Target, a DUF1659 domain-containing protein from Lysinibacillus: MANENFLHATLRLKYVEGYNEQNEPTFTTKSYRNIAKTHSVEDLVAVAQGMASLSSQALAGIEKQETSELT

Starting nanobody, numbered sequentially along the chain: QVQLVESGGGLVQAGGSLRLSCAASERTSSFLAMGWFRQAPGKEREFVAAIFWILGITDYADSVKGRFTISRDNNKNTISLQMNSLKPEDTAVYYCAALHRGSVRDPSRSNLHWGQGTQVTVSS

Here is the predicted structure of the unmutated complex.
């Protein structure tokens, strides 16, 4: 019987940093480690959008990276 | 309706300290986040510091890191901003802000509540 066991999660906020010589957007990422499995996607998105509304940089994306052990 | 009331502003010499307080009409944990912004004459309102309750995270503008500290007071309805090593460029009206839980899917600034502001003047 196979099992999946949560290990950790990271929330990443991707912001527009500027534009390169080809006028393409460049990005910077702010990461928040130690996100609990119990936080809903809705709560995480609300927090990320709240953090972005307090920033001068435009939010380009929100990502969650999870790592789990398979046994 | 959410009400936010700032206090603690005033005139201070460069290098001095001030402590601002913001009293909310609800427990601070009712909000997703609370924080401080400031606006100098002729400039846009800029971010200073924030607390994000769910993640237990604080964040600061680069210009104030190491000098300013945001905290929750024991009475649970108040946040504070301890401002040390003040510089003339810190002169501004300081506003308390709170981000309400009511519409967790709305990225609009319409969910952001503002206080009336308190003047901080740092003389050289």
């Amino acid at each position: 019987m196979a099992n999946e066991n949560f290990l950790h999660a990271t929330l990443r906020l991707k912001y527009v940093e500027g534009y390169n010589e080809q006028n393409e957007p460049t990005f910077t990422t702010k990461s928040y480690r130690n996100i609990a499995k119990t936080h809903s996607v809705e709560d995480l998105v609300a927090v990320a959008q709240g953090m972005a509304s307090l920033s001068s940089q435009a939010l380009a994306g929100i990502e969650k990276q999870e790592t789990s052990e398979l046994t | 309706q959410v009400q936010l009331v700032e206090s603690g502003g005033g005139l201070v010499q460069a290098g001095g300290s001030l402590r601002l307080s913001c009293a909310a009409s609800e427990r601070t944990s009712s909000f997703l986040a609370m924080g401080w912004f400031r606006q100098a004459p002729g400039k846009e309102r800029e971010f200073v510091a924030a607390i994000f309750w769910i993640l237990g995270i604080t964040d600061y503008a680069d210009s104030v890191k190491g000098r300013f500290t945001i905290s929750r007071d024991n009475n649970k309805n108040t946040i504070s901003l301890q401002m040390n090593s003040l510089k003339p460029e810190d002169t501004a009206v300081y506003y308390c802000a709170a981000l309400h839980r009511g519409s967790v899917r709305d990225p609009s600034r319409s969910n952001l509540h503002w206080g009336q502001g308190t003047q901080v003047t740092v003389s050289s």

All structures and outcomes here were computed, and none was measured.

## Step 1: Phe52 and Asp106

Following the substitution of phenylalanine 52 to tyrosine in CDR2 and aspartate 106 to isoleucine in CDR3, the nanobody was predicted to bind about as strongly as before. Neither design could be placed reliably on the target, so there were no contacts to compare. The starting sequence remained the baseline.

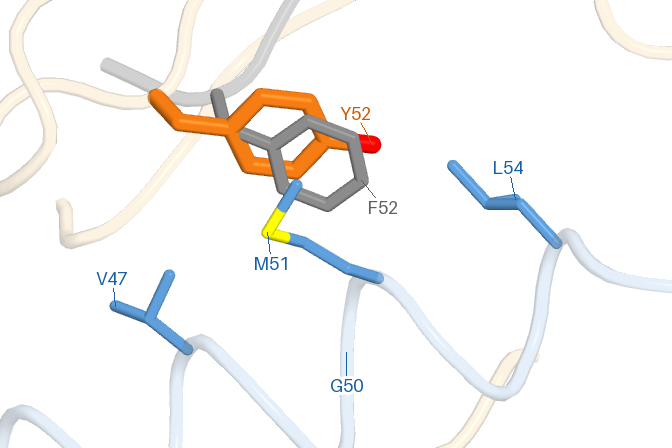
Phenylalanine 52 to tyrosine near target Val47, Gly50, Met51 and Leu54, with the old side chain gray, the new one orange and target residues blue. Dashes in these pictures mark polar contacts in a single prediction; some don't hold up in repeat predictions, and the text doesn't count them.

## Step 2: Phe52 and Ile54

Carrying phenylalanine 52 to threonine and isoleucine 54 to lysine, both in CDR2, the modelled complex appeared more stable than the baseline. A well-defined pose emerged along a target helix. Thr52 packed against target Val47 and Met51, while Lys54 lay against target Asp43 and formed a salt bridge with it. The smaller threonine may have let the loop approach while the charge pair oriented it, though their contributions could not be separated. Both entered the baseline.

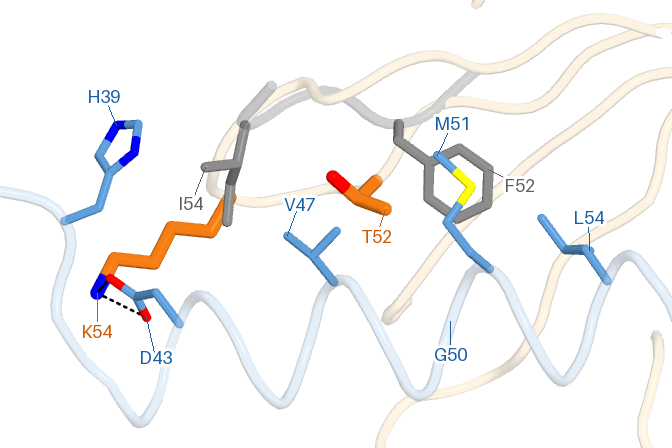
Phenylalanine 52 to threonine and isoleucine 54 to lysine, with target Asp43, Val47 and Met51.

## Step 3: Gly35 and Leu55

By prediction, glycine 35 to leucine in CDR1 and leucine 55 to tyrosine in CDR2 probably impaired recognition severely. Gly35 had only grazed target Leu54, whereas Leu55 had packed against target His39, Asp43 and Val47. The variant had no reliable pose, and either enlarged side chain might have been responsible. Neither was kept.

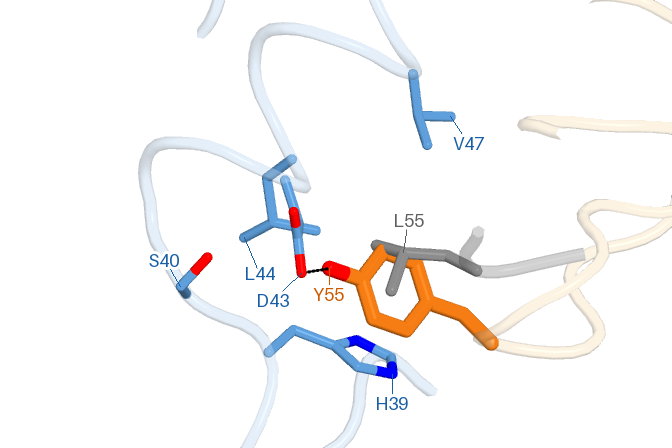
Leucine 55 to tyrosine, with target His39, Asp43 and Val47.

## Step 4: Ala33 and Leu55

For alanine 33 to glycine in CDR1 and leucine 55 to arginine, the predicted change in binding was a large decrease. The alanine methyl group had rested on target Gly50 and Leu54, and glycine removed it. Arginine could in principle have paired with target Asp43, but no dependable pose emerged to support that idea. The baseline stood.

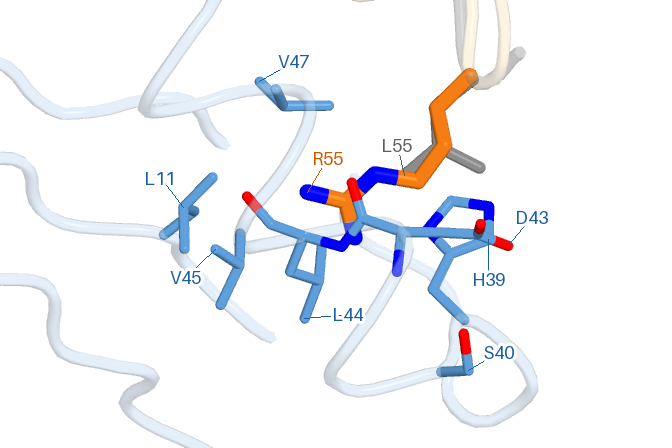
Leucine 55 to arginine, laid onto the baseline pose near target His39, Asp43 and Val47.

## Step 5: Leu55 and Leu112

With leucine 55 to phenylalanine and, in CDR3, leucine 112 to phenylalanine, the computed association seemed to deteriorate sharply. The pose became uncertain, and both were discarded. Binder Leu112 had merely brushed target Leu54, which made the well-packed position 55 the likelier cause. A flat ring may not replace a branched aliphatic side chain, even though both are hydrophobic.

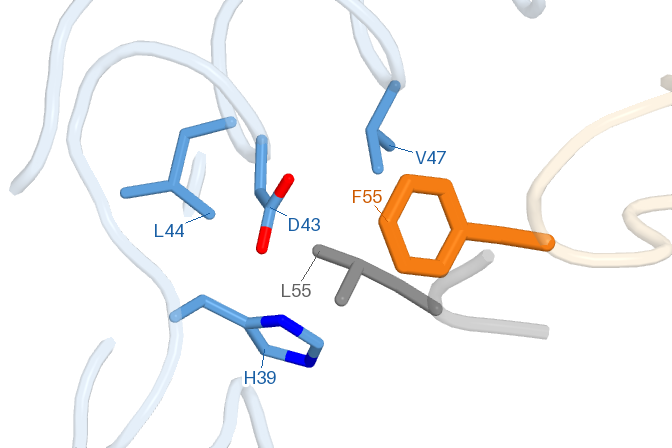
Leucine 55 to phenylalanine, with target His39, Asp43, Leu44 and Val47.

## Step 6: Leu55 and Ser108

Following leucine 55 to aspartate and, in CDR3, serine 108 to aspartate, the nanobody was expected to bind more weakly. Ser108 had made no consistent target contact. In the baseline pose, Asp55 would have put a negative charge beside target Asp43 and a polar group against Val47, plausibly explaining why the variant could not be placed reliably. The pair was dropped.

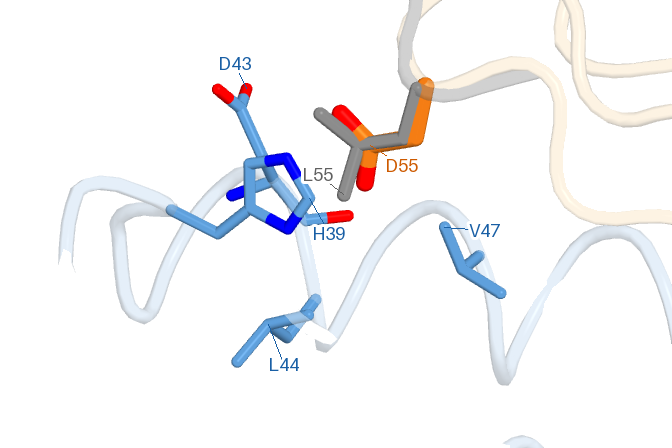
Leucine 55 to aspartate, laid onto the baseline pose near target His39, Asp43 and Val47.

## Step 7: Lys54 and Ile57

Carrying lysine 54 to leucine and isoleucine 57 to glutamine in CDR2, the modelled complex appeared far less stable. Leucine could not form the salt bridge to target Asp43, and glutamine put a polar amide where Ile57 had packed against target Tyr32 and Val47. Either could have accounted for the loss of a defined pose. The baseline was retained.

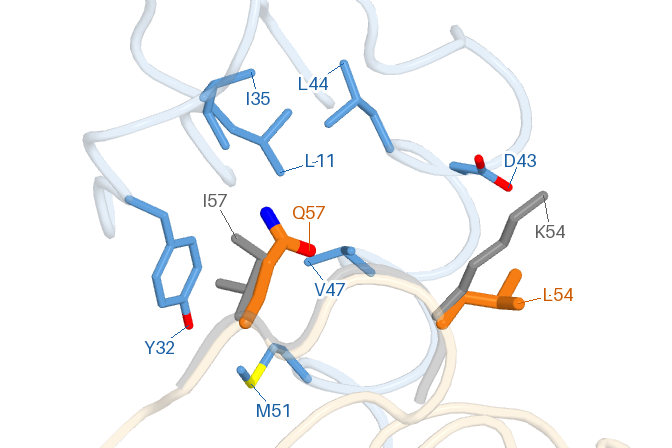
Lysine 54 to leucine and isoleucine 57 to glutamine, laid onto the baseline pose near target Tyr32, Asp43 and Val47.

## Step 8: Leu55 and Thr58

In the model, leucine 55 to histidine and threonine 58 to isoleucine in CDR2 probably impaired recognition greatly. No trustworthy pose remained, and neither was adopted. Thr58 had only skimmed target Tyr32 and Met51, so suspicion fell mainly on histidine, a polar ring replacing leucine's packing against target His39, Asp43 and Val47.

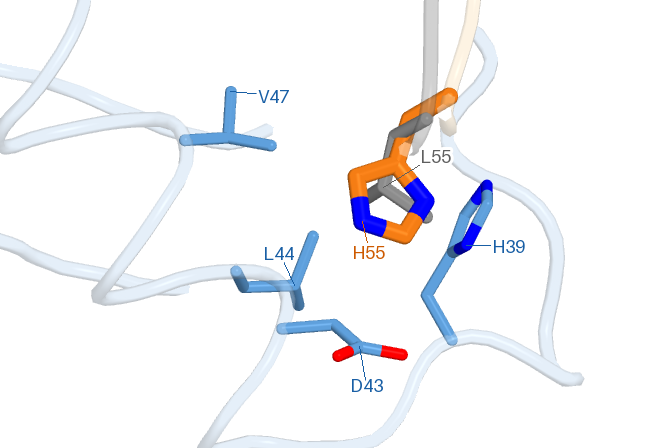
Leucine 55 to histidine, with target His39, Asp43 and Val47.

## Step 9: Ala33 and Met34

For alanine 33 to phenylalanine and methionine 34 to isoleucine in CDR1, the predicted effect was a decrease in binding. Phe33 still packed on target Gly50 and Leu54, while position 34 lost its faint touch on Leu54. Binder Leu32 gained packing against target Ala46 and Val47, and binder Phe47 against Leu54, but binder Ile57 lost Val47. The larger ring may have shifted the interface, and the added contacts evidently did not compensate. The baseline stayed.

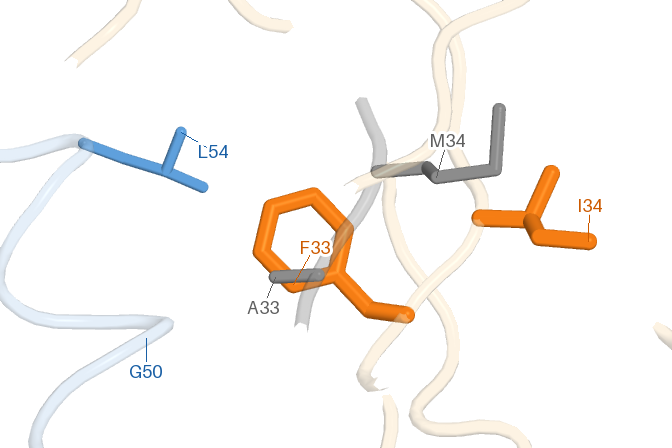
Alanine 33 to phenylalanine and methionine 34 to isoleucine, with target Gly50 and Leu54.

## Step 10: Asp59 and Pro107

With aspartate 59 to glutamate in CDR2 and proline 107 to leucine in CDR3, the predicted association seemed to weaken. Asp59 had formed a salt bridge to target Lys30, hydrogen-bonded to Tyr32, and packed against Tyr32 and Met51. Glu59 preserved all this and added packing on Lys30. Leu107 packed on target Gln49, whereas proline had grazed Ala52, Ser53 and Gln57. These contacts did not explain the decline, and the pair was set aside.

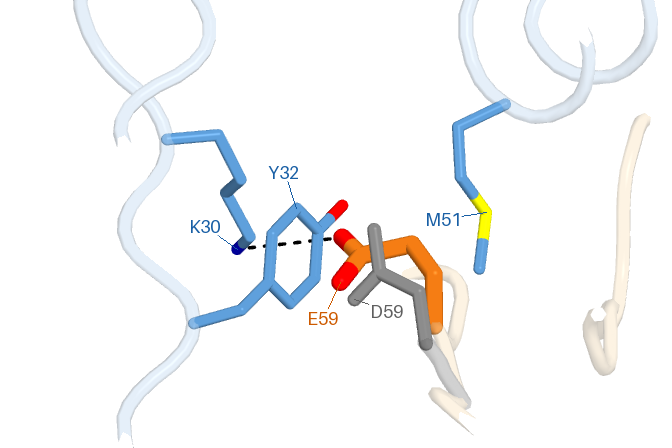
Aspartate 59 to glutamate, with target Lys30, Tyr32 and Met51.

## Step 11: Ile57 and Asp59

Following isoleucine 57 to leucine and aspartate 59 to valine, the nanobody was predicted to bind far more weakly. Valine could supply neither the salt bridge to target Lys30 nor the hydrogen bond to Tyr32. Leucine's different branching might also have disturbed packing on target Tyr32 and Val47. The pose was no longer dependable, and neither substitution was kept.

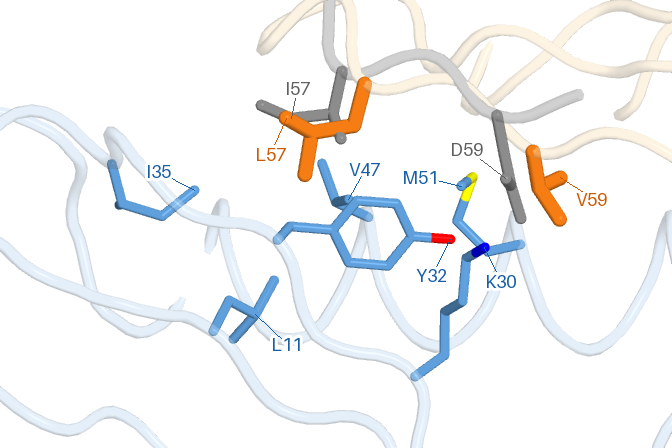
Isoleucine 57 to leucine and aspartate 59 to valine, with target Lys30, Tyr32, Val47 and Met51.

## Step 12: Gly35 and Leu55

Carrying glycine 35 to alanine and leucine 55 to tyrosine, the computed complex appeared much less stable. As in step 3, it lacked a defined pose and was discarded. Only a methyl group was added near target Leu54 this time, which pointed toward Tyr55 fitting poorly against target His39, Asp43 and Val47, although position 35 might also have required glycine.

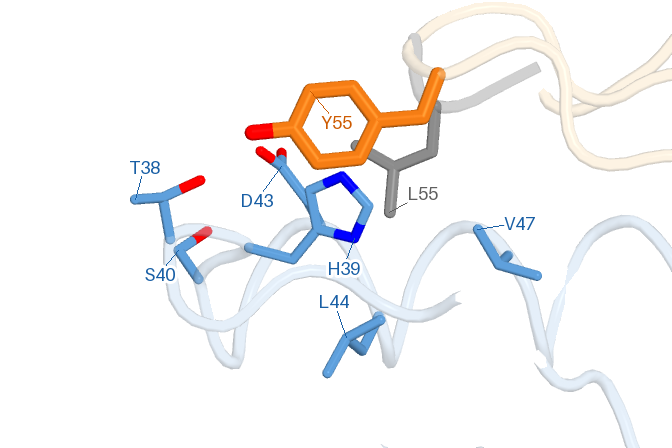
Leucine 55 to tyrosine, laid onto the baseline pose near target His39, Asp43 and Val47.

## Step 13: Leu32 and Pro107

According to the model, leucine 32 to glutamate in CDR1 and proline 107 to glutamine probably left recognition intact. Leu32 had lightly touched target Ala46, and Glu32 was similarly loose against Ala46, Gln49 and Gly50. Gln107 lost proline's faint contacts. Both positions seemed peripheral enough to accept polar side chains, but the baseline did not change.

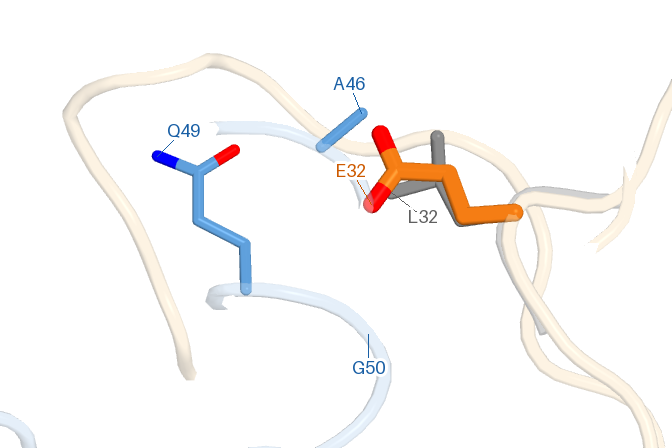
Leucine 32 to glutamate, with target Ala46, Gln49 and Gly50.

## Step 14: Thr52 and Leu55

For threonine 52 to leucine and leucine 55 to serine, the computed change in binding was a steep decrease. Leucine may have crowded the place where Thr52 met target Val47 and Met51, while serine was probably too small and polar to replace Leu55. The variant had no reliable pose and was dropped.

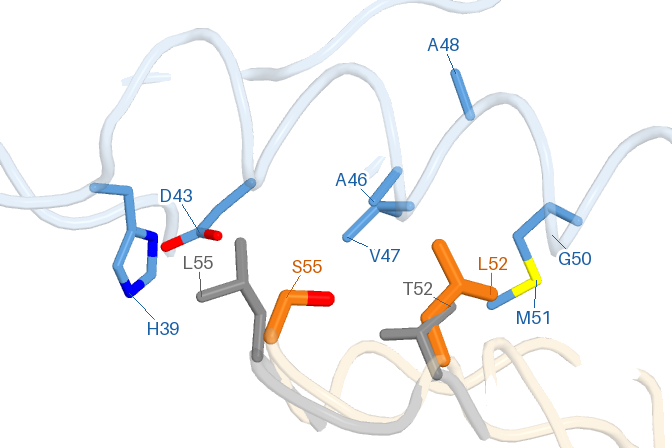
Threonine 52 to leucine and leucine 55 to serine, laid onto the baseline pose near target His39, Asp43, Val47 and Met51.

## Step 15: Ala50 and Asp106

With alanine 50 to glycine in CDR2 and aspartate 106 to alanine, the modelled association seemed to improve. Ala50 had packed on target Met51, whereas Gly50 only brushed Met51 and Leu54. Position 106 made no consistent contact in either form. Elsewhere, binder Phe47 gained packing on target Leu54 and binder Pro107 on Gln49 and Ala52, while binder Ala33 lost Leu54. Removing a methyl group may have let the helix settle differently, though removing the charge could also have mattered. Both joined the baseline.

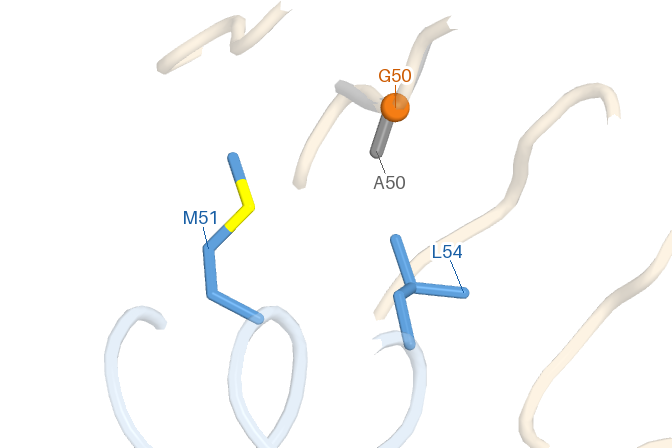
Alanine 50 to glycine, with target Met51 and Leu54.

## Step 16: Trp53 and Leu99

Following tryptophan 53 to glycine in CDR2 and leucine 99 to lysine in CDR3, the nanobody was predicted to bind more strongly. Neither Trp53 nor Gly53 touched the target consistently, and Lys99 packed on target Ser53 as leucine had. Binder Ala33 regained target Leu54 and binder Lys54 added packing on Ala46, while binder Pro107 lost Ser53. The benefit may have been indirect, perhaps through a more flexible CDR2. Both were carried forward.

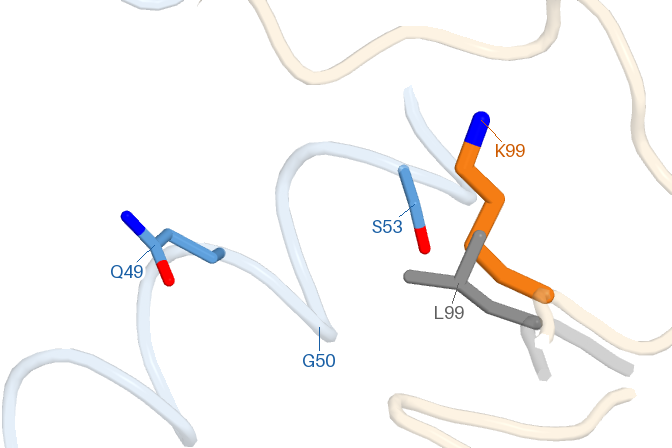
Leucine 99 to lysine, with target Gln49, Gly50 and Ser53.

## The design and its target

The best design overall combined Gly50, Thr52, Gly53, Lys54, Lys99 and Ala106. It had a confidently modelled interface and was predicted to bind far better than the start.

Its sequence: QVQLVESGGGLVQAGGSLRLSCAASERTSSFLAMGWFRQAPGKEREFVAGITGKLGITDYADSVKGRFTISRDNNKNTISLQMNSLKPEDTAVYYCAAKHRGSVRAPSRSNLHWGQGTQVTVSS

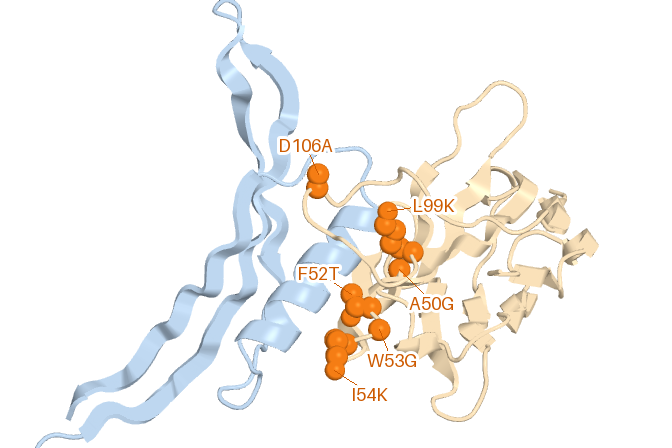
The final complex, with the target pale blue, the binder pale orange and side chains that differ from the start as orange spheres.

The predictions favored hydrophobic packing on the target helix, flanked by complementary charges. CDR2 carried much of this: compact Thr52 on target Val47 and Met51, aliphatic Leu55 on His39, Asp43 and Val47, and Ile57 on Tyr32, Val47 and Met51. On either side, positive binder Lys54 paired with target Asp43, and negative binder Asp59 engaged target Lys30 and Tyr32.

Farther along the helix, binder Ala33 and framework Phe37 and Phe47 covered target Leu54. In CDR3, Lys99 met target Ser53, Pro107 met Gln49 and Ala52, and Arg109 hydrogen-bonded to the backbone of Ser53 and Leu54. Framework Lys65 remained near target Lys30, a possible repulsion that went untested.

The predictions disfavored every variant that replaced binder Leu55 or Ile57, removed either salt bridge, or enlarged positions 33 or 35, and they favored small residues at 50, 52 and 53. Because substitutions always came in pairs, these preferences remained inferences.